The target is 3-hydroxyacyl-CoA dehydrogenase from Brevibacterium, or possibly one domain of it. Its site pairs a helical surface, rich in hydrophobic and basic side chains, with a C-terminal strand that offers backbone hydrogen bonds.

Target sequence: MTAQLDAPVIRKPHARTSHTRPTPPAPRSPRVETSGVDNVVTALAVACVEILQGRRSASTLVRWATPELIDRLRTFAQVRTKLARTRPAPAARISPGAIRVCHLNPNVVEASVNIMSPDRRRAVALRLESTSGRWILHELVIV

Starting minibinder, 65 residues: MFVINLSDEELERDIEAMEKLLKELLKRYRKSKNKSKEGRFYRDEIREFAKVYKAYKKARRRRRQ

The binder's N-terminal loop lies between the target's two terminal segments, and its two helices cover the target helix around F76. All structures and binding effects here are predictions, not experimental findings. Each mutant is made from the parent sequence, the best design so far. Residues belong to the binder unless marked as the target's.

## Mutant 1: V3E, Y56A

Loop residue V3 lies against target V9, R11 and V141 and pairs its backbone with target L140 and I142. Y56, in the second helix, touches target I10 and F76. This binder is predicted to bind far more weakly than the parent sequence. No reliable pose emerges, and lost hydrophobic contact at either position could be responsible.

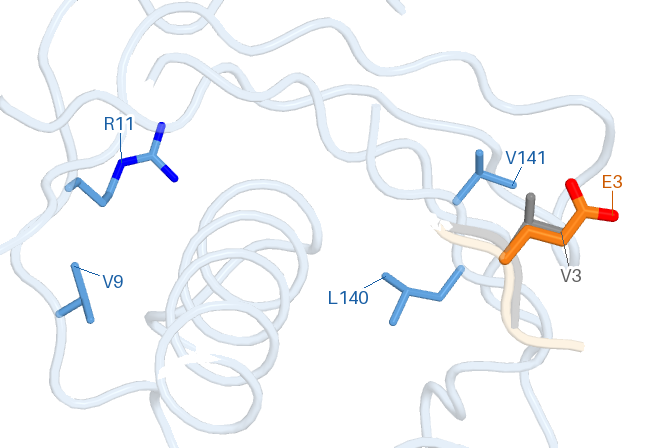
V3E beside target V9, R11, L140 and V141, with the old side chain gray, the new one orange and target residues blue. Dashes in these pictures mark polar contacts in a single prediction; the description keeps to bonds found in a majority of the models.

## Mutant 2: D8V

D8, in the first helix, forms a salt bridge with target K12. Modelled binding after D8V moves sharply downward. The binder cannot be placed with confidence, perhaps because valine cannot maintain the charge pair.

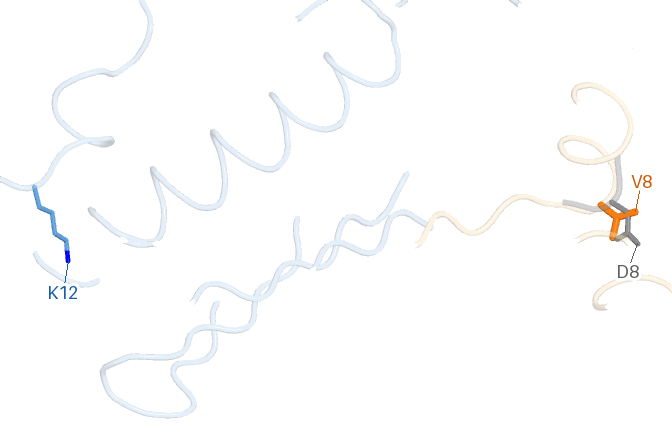
D8V beside target K12.

## Mutant 3: V3Q

Glutamine replaces the valine between target V9, R11 and V141. Predicted affinity declines steeply, leaving no dependable pose. A long polar side chain probably suits this largely nonpolar spot poorly.

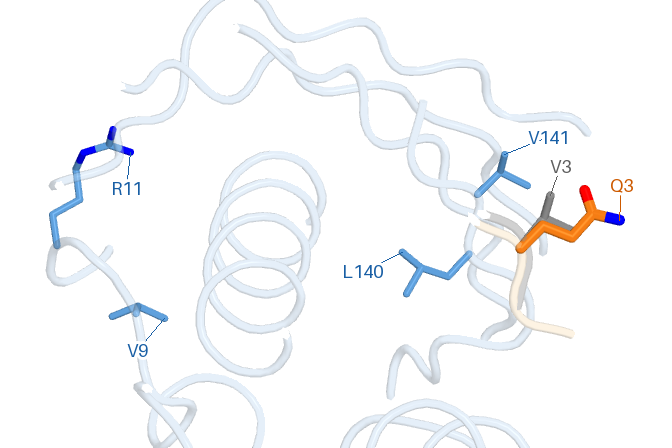
V3Q with target V9, R11, L140 and V141.

## Mutant 4: M1Y, L21M

M1 makes backbone hydrogen bonds with target H138 and L140, while L21, in the first helix, rests on target K82, L83 and T86. This mutant is expected to engage the target much less tightly than the parent sequence. Its placement is uncertain, and neither mutation can be singled out.

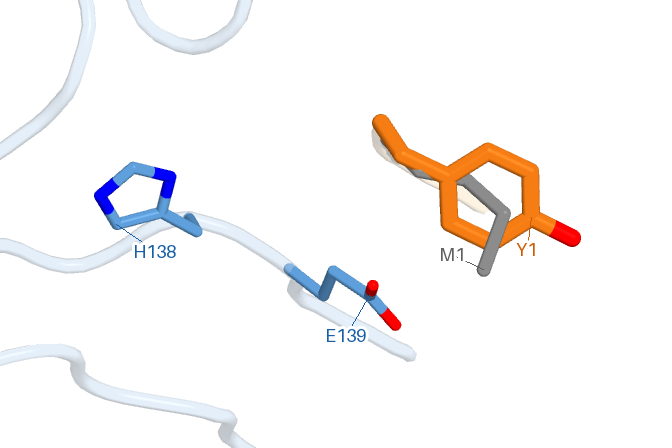
M1Y near target H138 and E139.

## Mutant 5: D14E, E45R, K51Q

In the helices, D14 pairs with target R80 and touches target L83, E45 pairs with target K82, and K51 grazes target D6 and A7. Against the parent sequence, the trio loses heavily on predicted binding. No credible pose results. Repulsion between R45 and target K82 is one possible contributor.

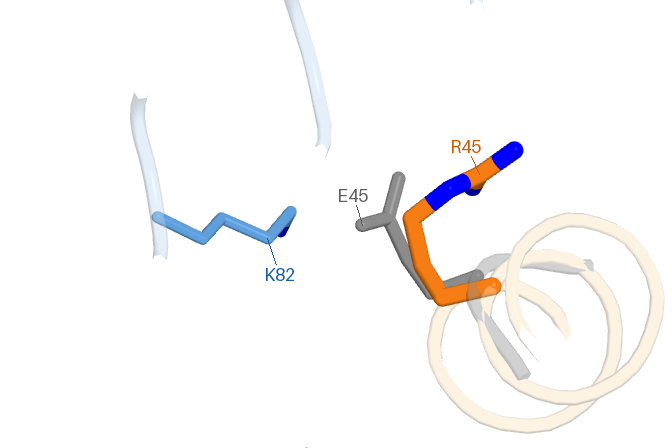
E45R, laid onto the parent pose, near target K82.

## Mutant 6: V3I

Isoleucine adds one carbon to the valine that contacts target V9, R11 and V141. Taken alone, V3I is expected to bind far less tightly than the parent sequence. The pose is unresolved. Space may be limited here, but the contacts do not explain so large a loss.

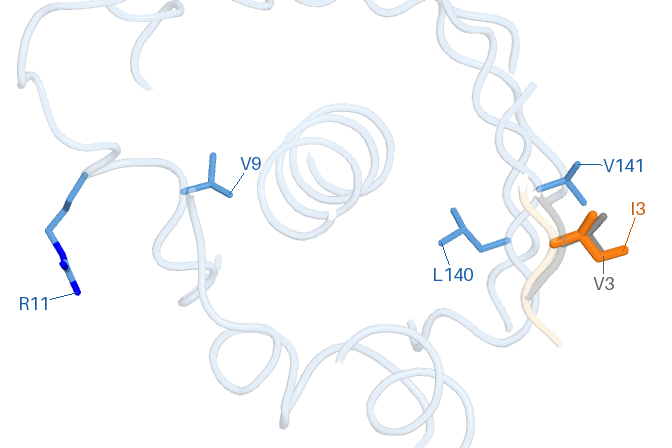
V3I with target V9, R11, L140 and V141.

## Mutant 7: D14T

Threonine replaces the aspartate that bridges to target R80 beside target L83. This binder is computed to bind much more weakly and has no settled pose. The missing negative charge plausibly matters on this basic surface.

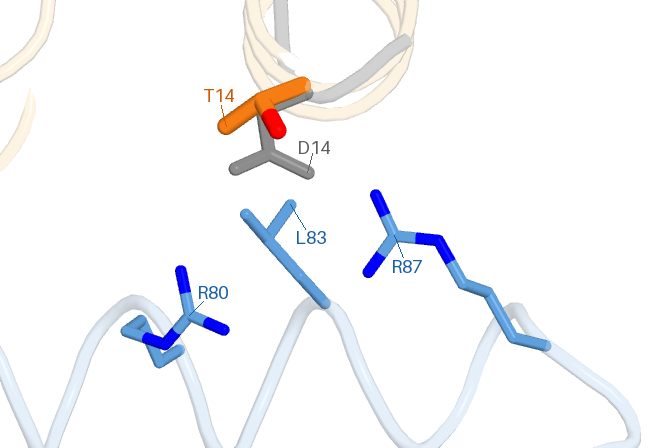
D14T, laid onto the parent pose, near target R80, L83 and R87.

## Mutant 8: F2R, V3L, A17P

F2 fills a hydrophobic pocket that includes target L52, L69, L73 and F76. V3 lies against target V9 and V141, and A17 skims target L83 and T86. Modelled binding moves far downward, with no trustworthy pose. Burying a charge, reshaping position 3 and putting proline in a helix could each do harm.

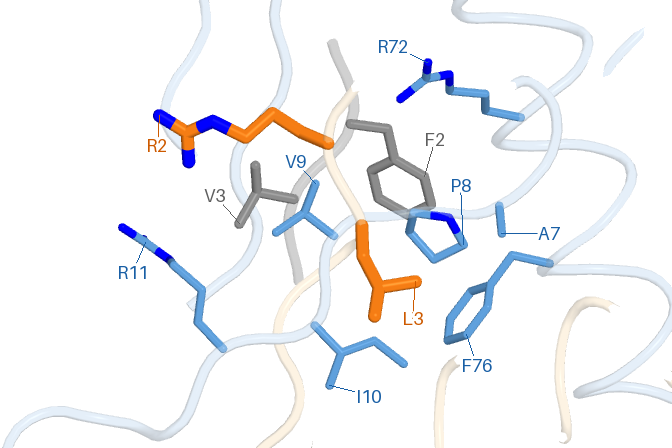
F2R and V3L, laid onto the parent pose, with target A7 to R11, R72 and F76.

## Mutant 9: I4N

I4 touches target F76 and I142 and pairs its backbone with target V9 and R11. Predicted affinity declines greatly, and the binder's position becomes uncertain. In this arrangement of the loop, isoleucine's nonpolar contacts seem to be needed.

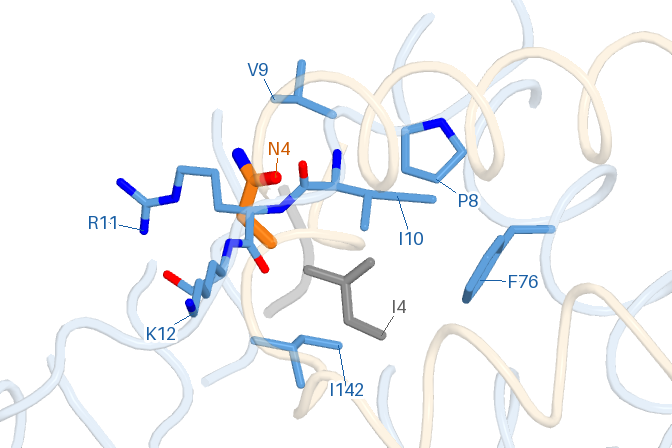
I4N, laid onto the parent pose, with target P8 to K12, F76 and I142.

## Mutant 10: L21E

Glutamate replaces the leucine resting on target K82, L83 and T86. The binder bearing L21E is predicted to engage the target more tightly, and it becomes the parent sequence. E21 only brushes target L83, so direct contacts do not explain the gain. Longer-range attraction to the basic target helix may contribute.

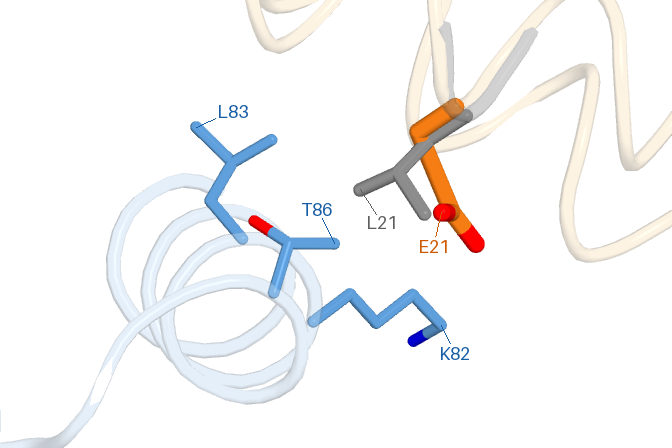
L21E beside target K82, L83 and T86.

## Mutant 11: F2V

Valine replaces the ring that sits among target L69, R72, L73, F76, L140 and I142. Against the parent sequence, F2V loses by a wide margin on computed binding. No convincing pose is found. In this parent sequence, the smaller side chain probably leaves the pocket underfilled.

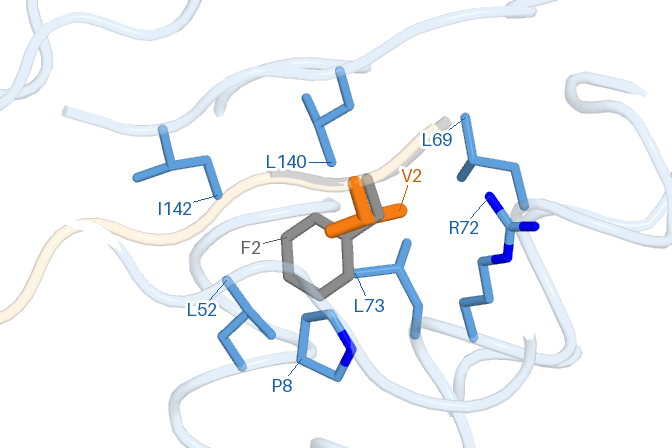
F2V among target P8, L52, L69, R72, L73, L140 and I142.

## Mutant 12: N5D, A17G

N5 touches target P13 and V143 and pairs its backbone with target I142, while A17 grazes target L83. Taken together, these mutations are expected to loosen binding greatly. The pose shifts, and D5 gains a salt bridge with target R80, a backbone hydrogen bond to target R120 and contact with target R122. However, M1 loses its backbone bonds to target H138 and L140. That loss, or glycine destabilizing the first helix, may outweigh the gains.

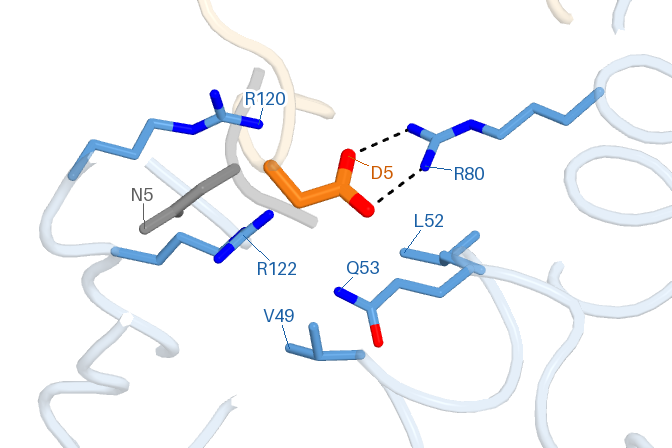
N5D, with the old binder laid onto the new pose, near target R80, R120 and R122.

## Mutant 13: I4N, E48A, K51Y

I4 contacts target P8, F76 and I142 and pairs with target V9 and R11. In the second helix, E48 hydrogen-bonds to target T75 and K51 forms a salt bridge with target D6. This binder is predicted to bind more strongly and becomes the parent sequence.

In a shifted pose, Y51 lies on target R72, T75 and F76, while N4 and A48 make only glancing contact. M1 now pairs with target I142 instead of target H138 and L140. The tyrosine's broad face may support an arrangement that no longer needs I4, although its contribution is not isolated. I4N, harmful alone, is thus acceptable in combination.

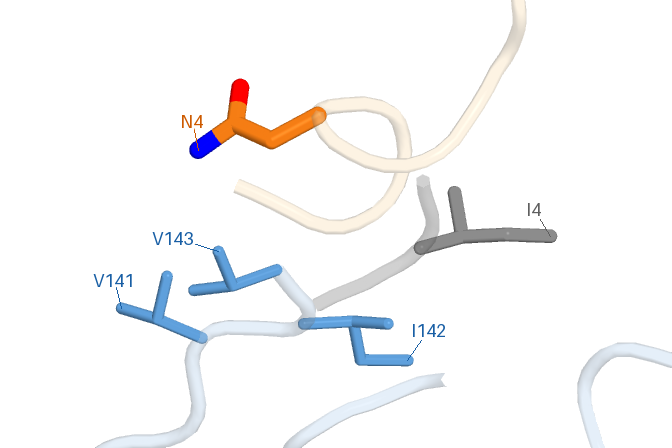
I4N, with the old binder laid onto the new pose, beside target V141, I142 and V143.

## Mutant 14: M1L, F49S

M1 pairs its backbone with target I142, and F49, in the second helix, covers target V79 and K82. Modelled binding moves steeply downward, and no firm pose remains. Leucine can make the same backbone bonds, so loss of the aromatic ring is the likelier, though unproven, cause.

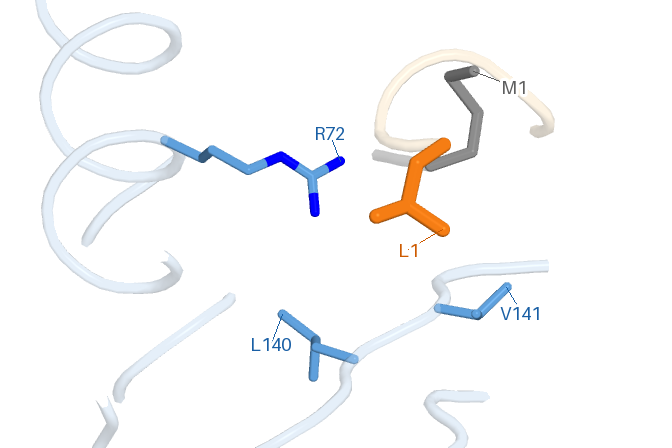
M1L near target R72, L140 and V141.

## Mutant 15: N5D, M18I

N5 makes a backbone hydrogen bond to target R120 and touches target I142 and V143. M18, in the first helix, rests on target V79 and L83. Predicted affinity improves, and both mutations join the parent sequence. D5 keeps the hydrogen bond and adds a salt bridge with target R122, N4 bonds to the backbone of target I142, and I18 retains target L83. The new charge pair plausibly helps, which suggests that mutant 12 suffered from A17G or from its different background.

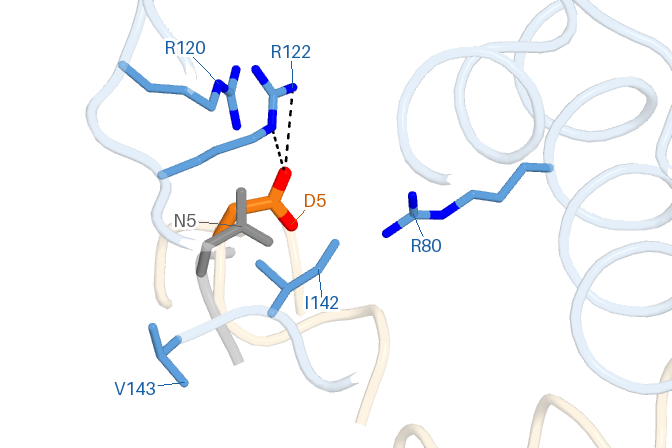
N5D with target R80, R120, R122, I142 and V143.

## Mutant 16: F2V

Valine replaces a phenylalanine that now contacts target L52, R72, L73, F76 and L140. The binder bearing F2V is computed to engage the target more tightly and becomes the parent sequence. V2 pairs its backbone with target L140 and I142 and touches target V141, while M1 enters the pocket at target L69, R72 and L73. The loop appears to slip by one residue, placing strand-favoring valine along the target strand. The mutations adopted since mutant 11 presumably permit this.

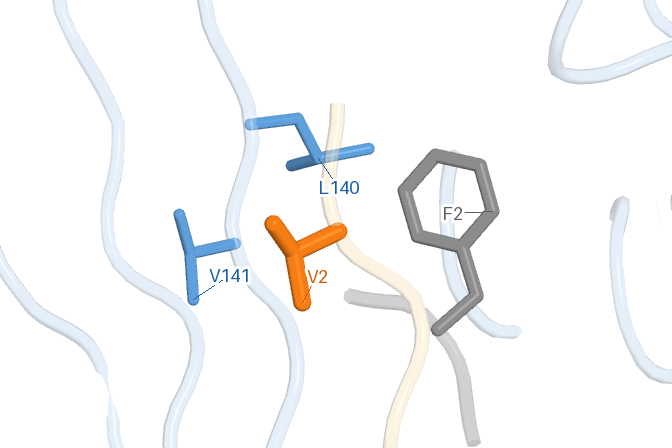
F2V, with the old binder laid onto the new pose, beside target L140 and V141.

## Mutant 17: V3F, L6F

V3 now sits against target L52 and F76, and L6 hardly reaches target R80 and R120. Against the parent sequence, the pair loses heavily on predicted binding. F3 enters the pocket and F6 leans on target R80, but M1 loses target L69 and L73 and its hydrogen bond to target E139. F3 seems to compete with M1 for space.

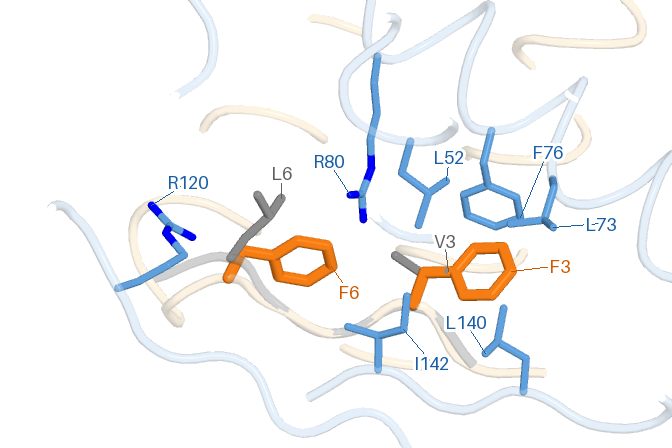
V3F and L6F with target L52, L73, F76, R80 and R120.

## Mutant 18: V3F

Only the valine against target L52 and F76 changes. Taken alone, V3F is expected to bind less tightly than the parent sequence. F3 adds contact with target L73, L140 and I142, while M1 loses target L73, F76 and E139, again suggesting competition. The milder decline implies that L6F adds a cost in mutant 17.

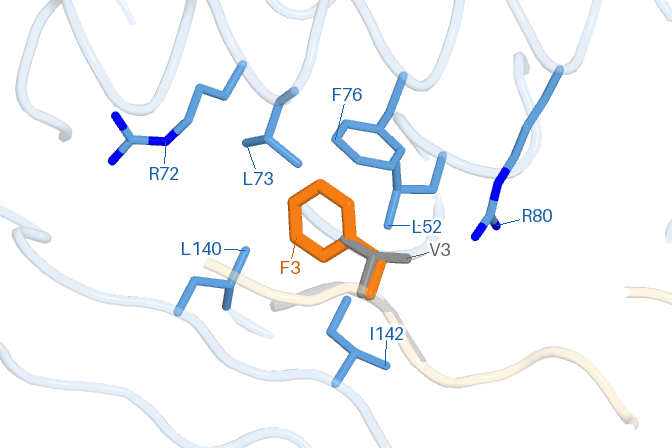
V3F among target L52, L73, F76, L140 and I142.

## Mutant 19: V3T, R13Y, V52N

V3 touches target L52 and F76, R13 lies against the like-charged target R87, and V52 contacts target F76 and V79. This binder is predicted to bind far more weakly. Y13 hydrogen-bonds to target T86 and N52 to the backbone of target T75, but T3 leaves the pocket and M1 loses target L69, L73 and F76. The new polar bonds probably cannot repay the lost hydrophobic burial.

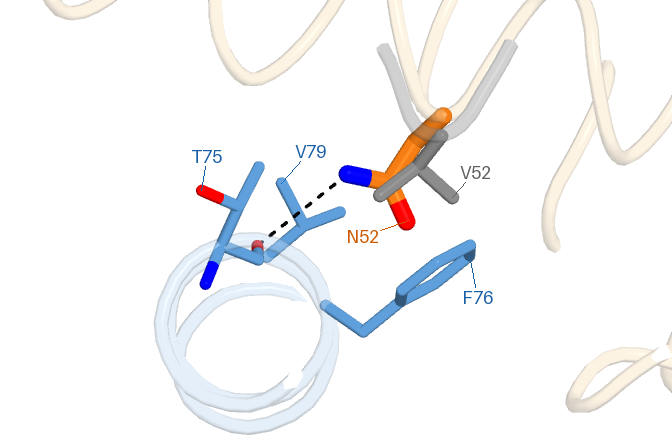
V52N beside target T75, F76 and V79.

## What the target asks of a binder

The best design is mutant 16, which carries F2V, I4N, N5D, M18I, L21E, E48A and K51Y and is predicted to bind far more strongly than the starting design.

Final sequence: MVVNDLSDEELERDIEAIEKELKELLKRYRKSKNKSKEGRFYRDEIRAFAYVYKAYKKARRRRRQ

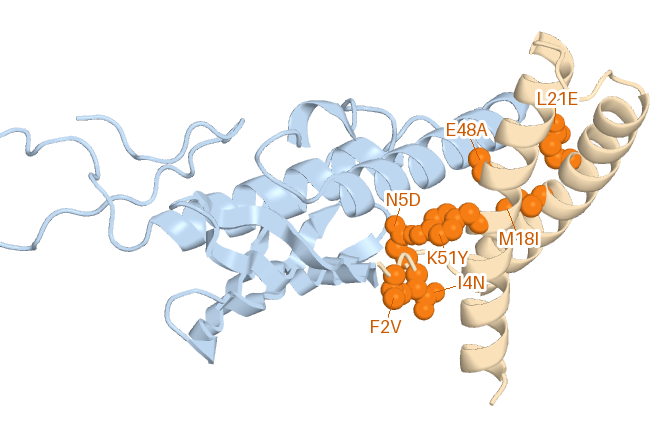
The final complex, with the target pale blue, the binder pale orange and side chains that differ from the start as orange spheres.

The predictions favor an N-terminal loop that fills the pocket around target L73 and F76 while pairing with the target strand at L140 and I142. Hydrophobic M1 and compact V3 occupy the pocket, and V2 and N4 supply the backbone bonds. Aromatic or aliphatic side chains at positions 18, 49, 51, 52, 55 and 56 cover the target helix. Around this core, acids meet basic residues: D5 with target R80 and R122, E10 with target R120, D14 with target R87, and E45 with target K82.

The predictions disfavor larger or polar residues at position 3 and removal of the acids at 8 and 14, the latter tested only in the starting design. Combined mutations also caution against small or polar replacements at 49, 52 and 56. Preferences at positions 2 and 4 depend on how the loop is seated, so a pocket residue is best made smaller only when a neighbor can take its place.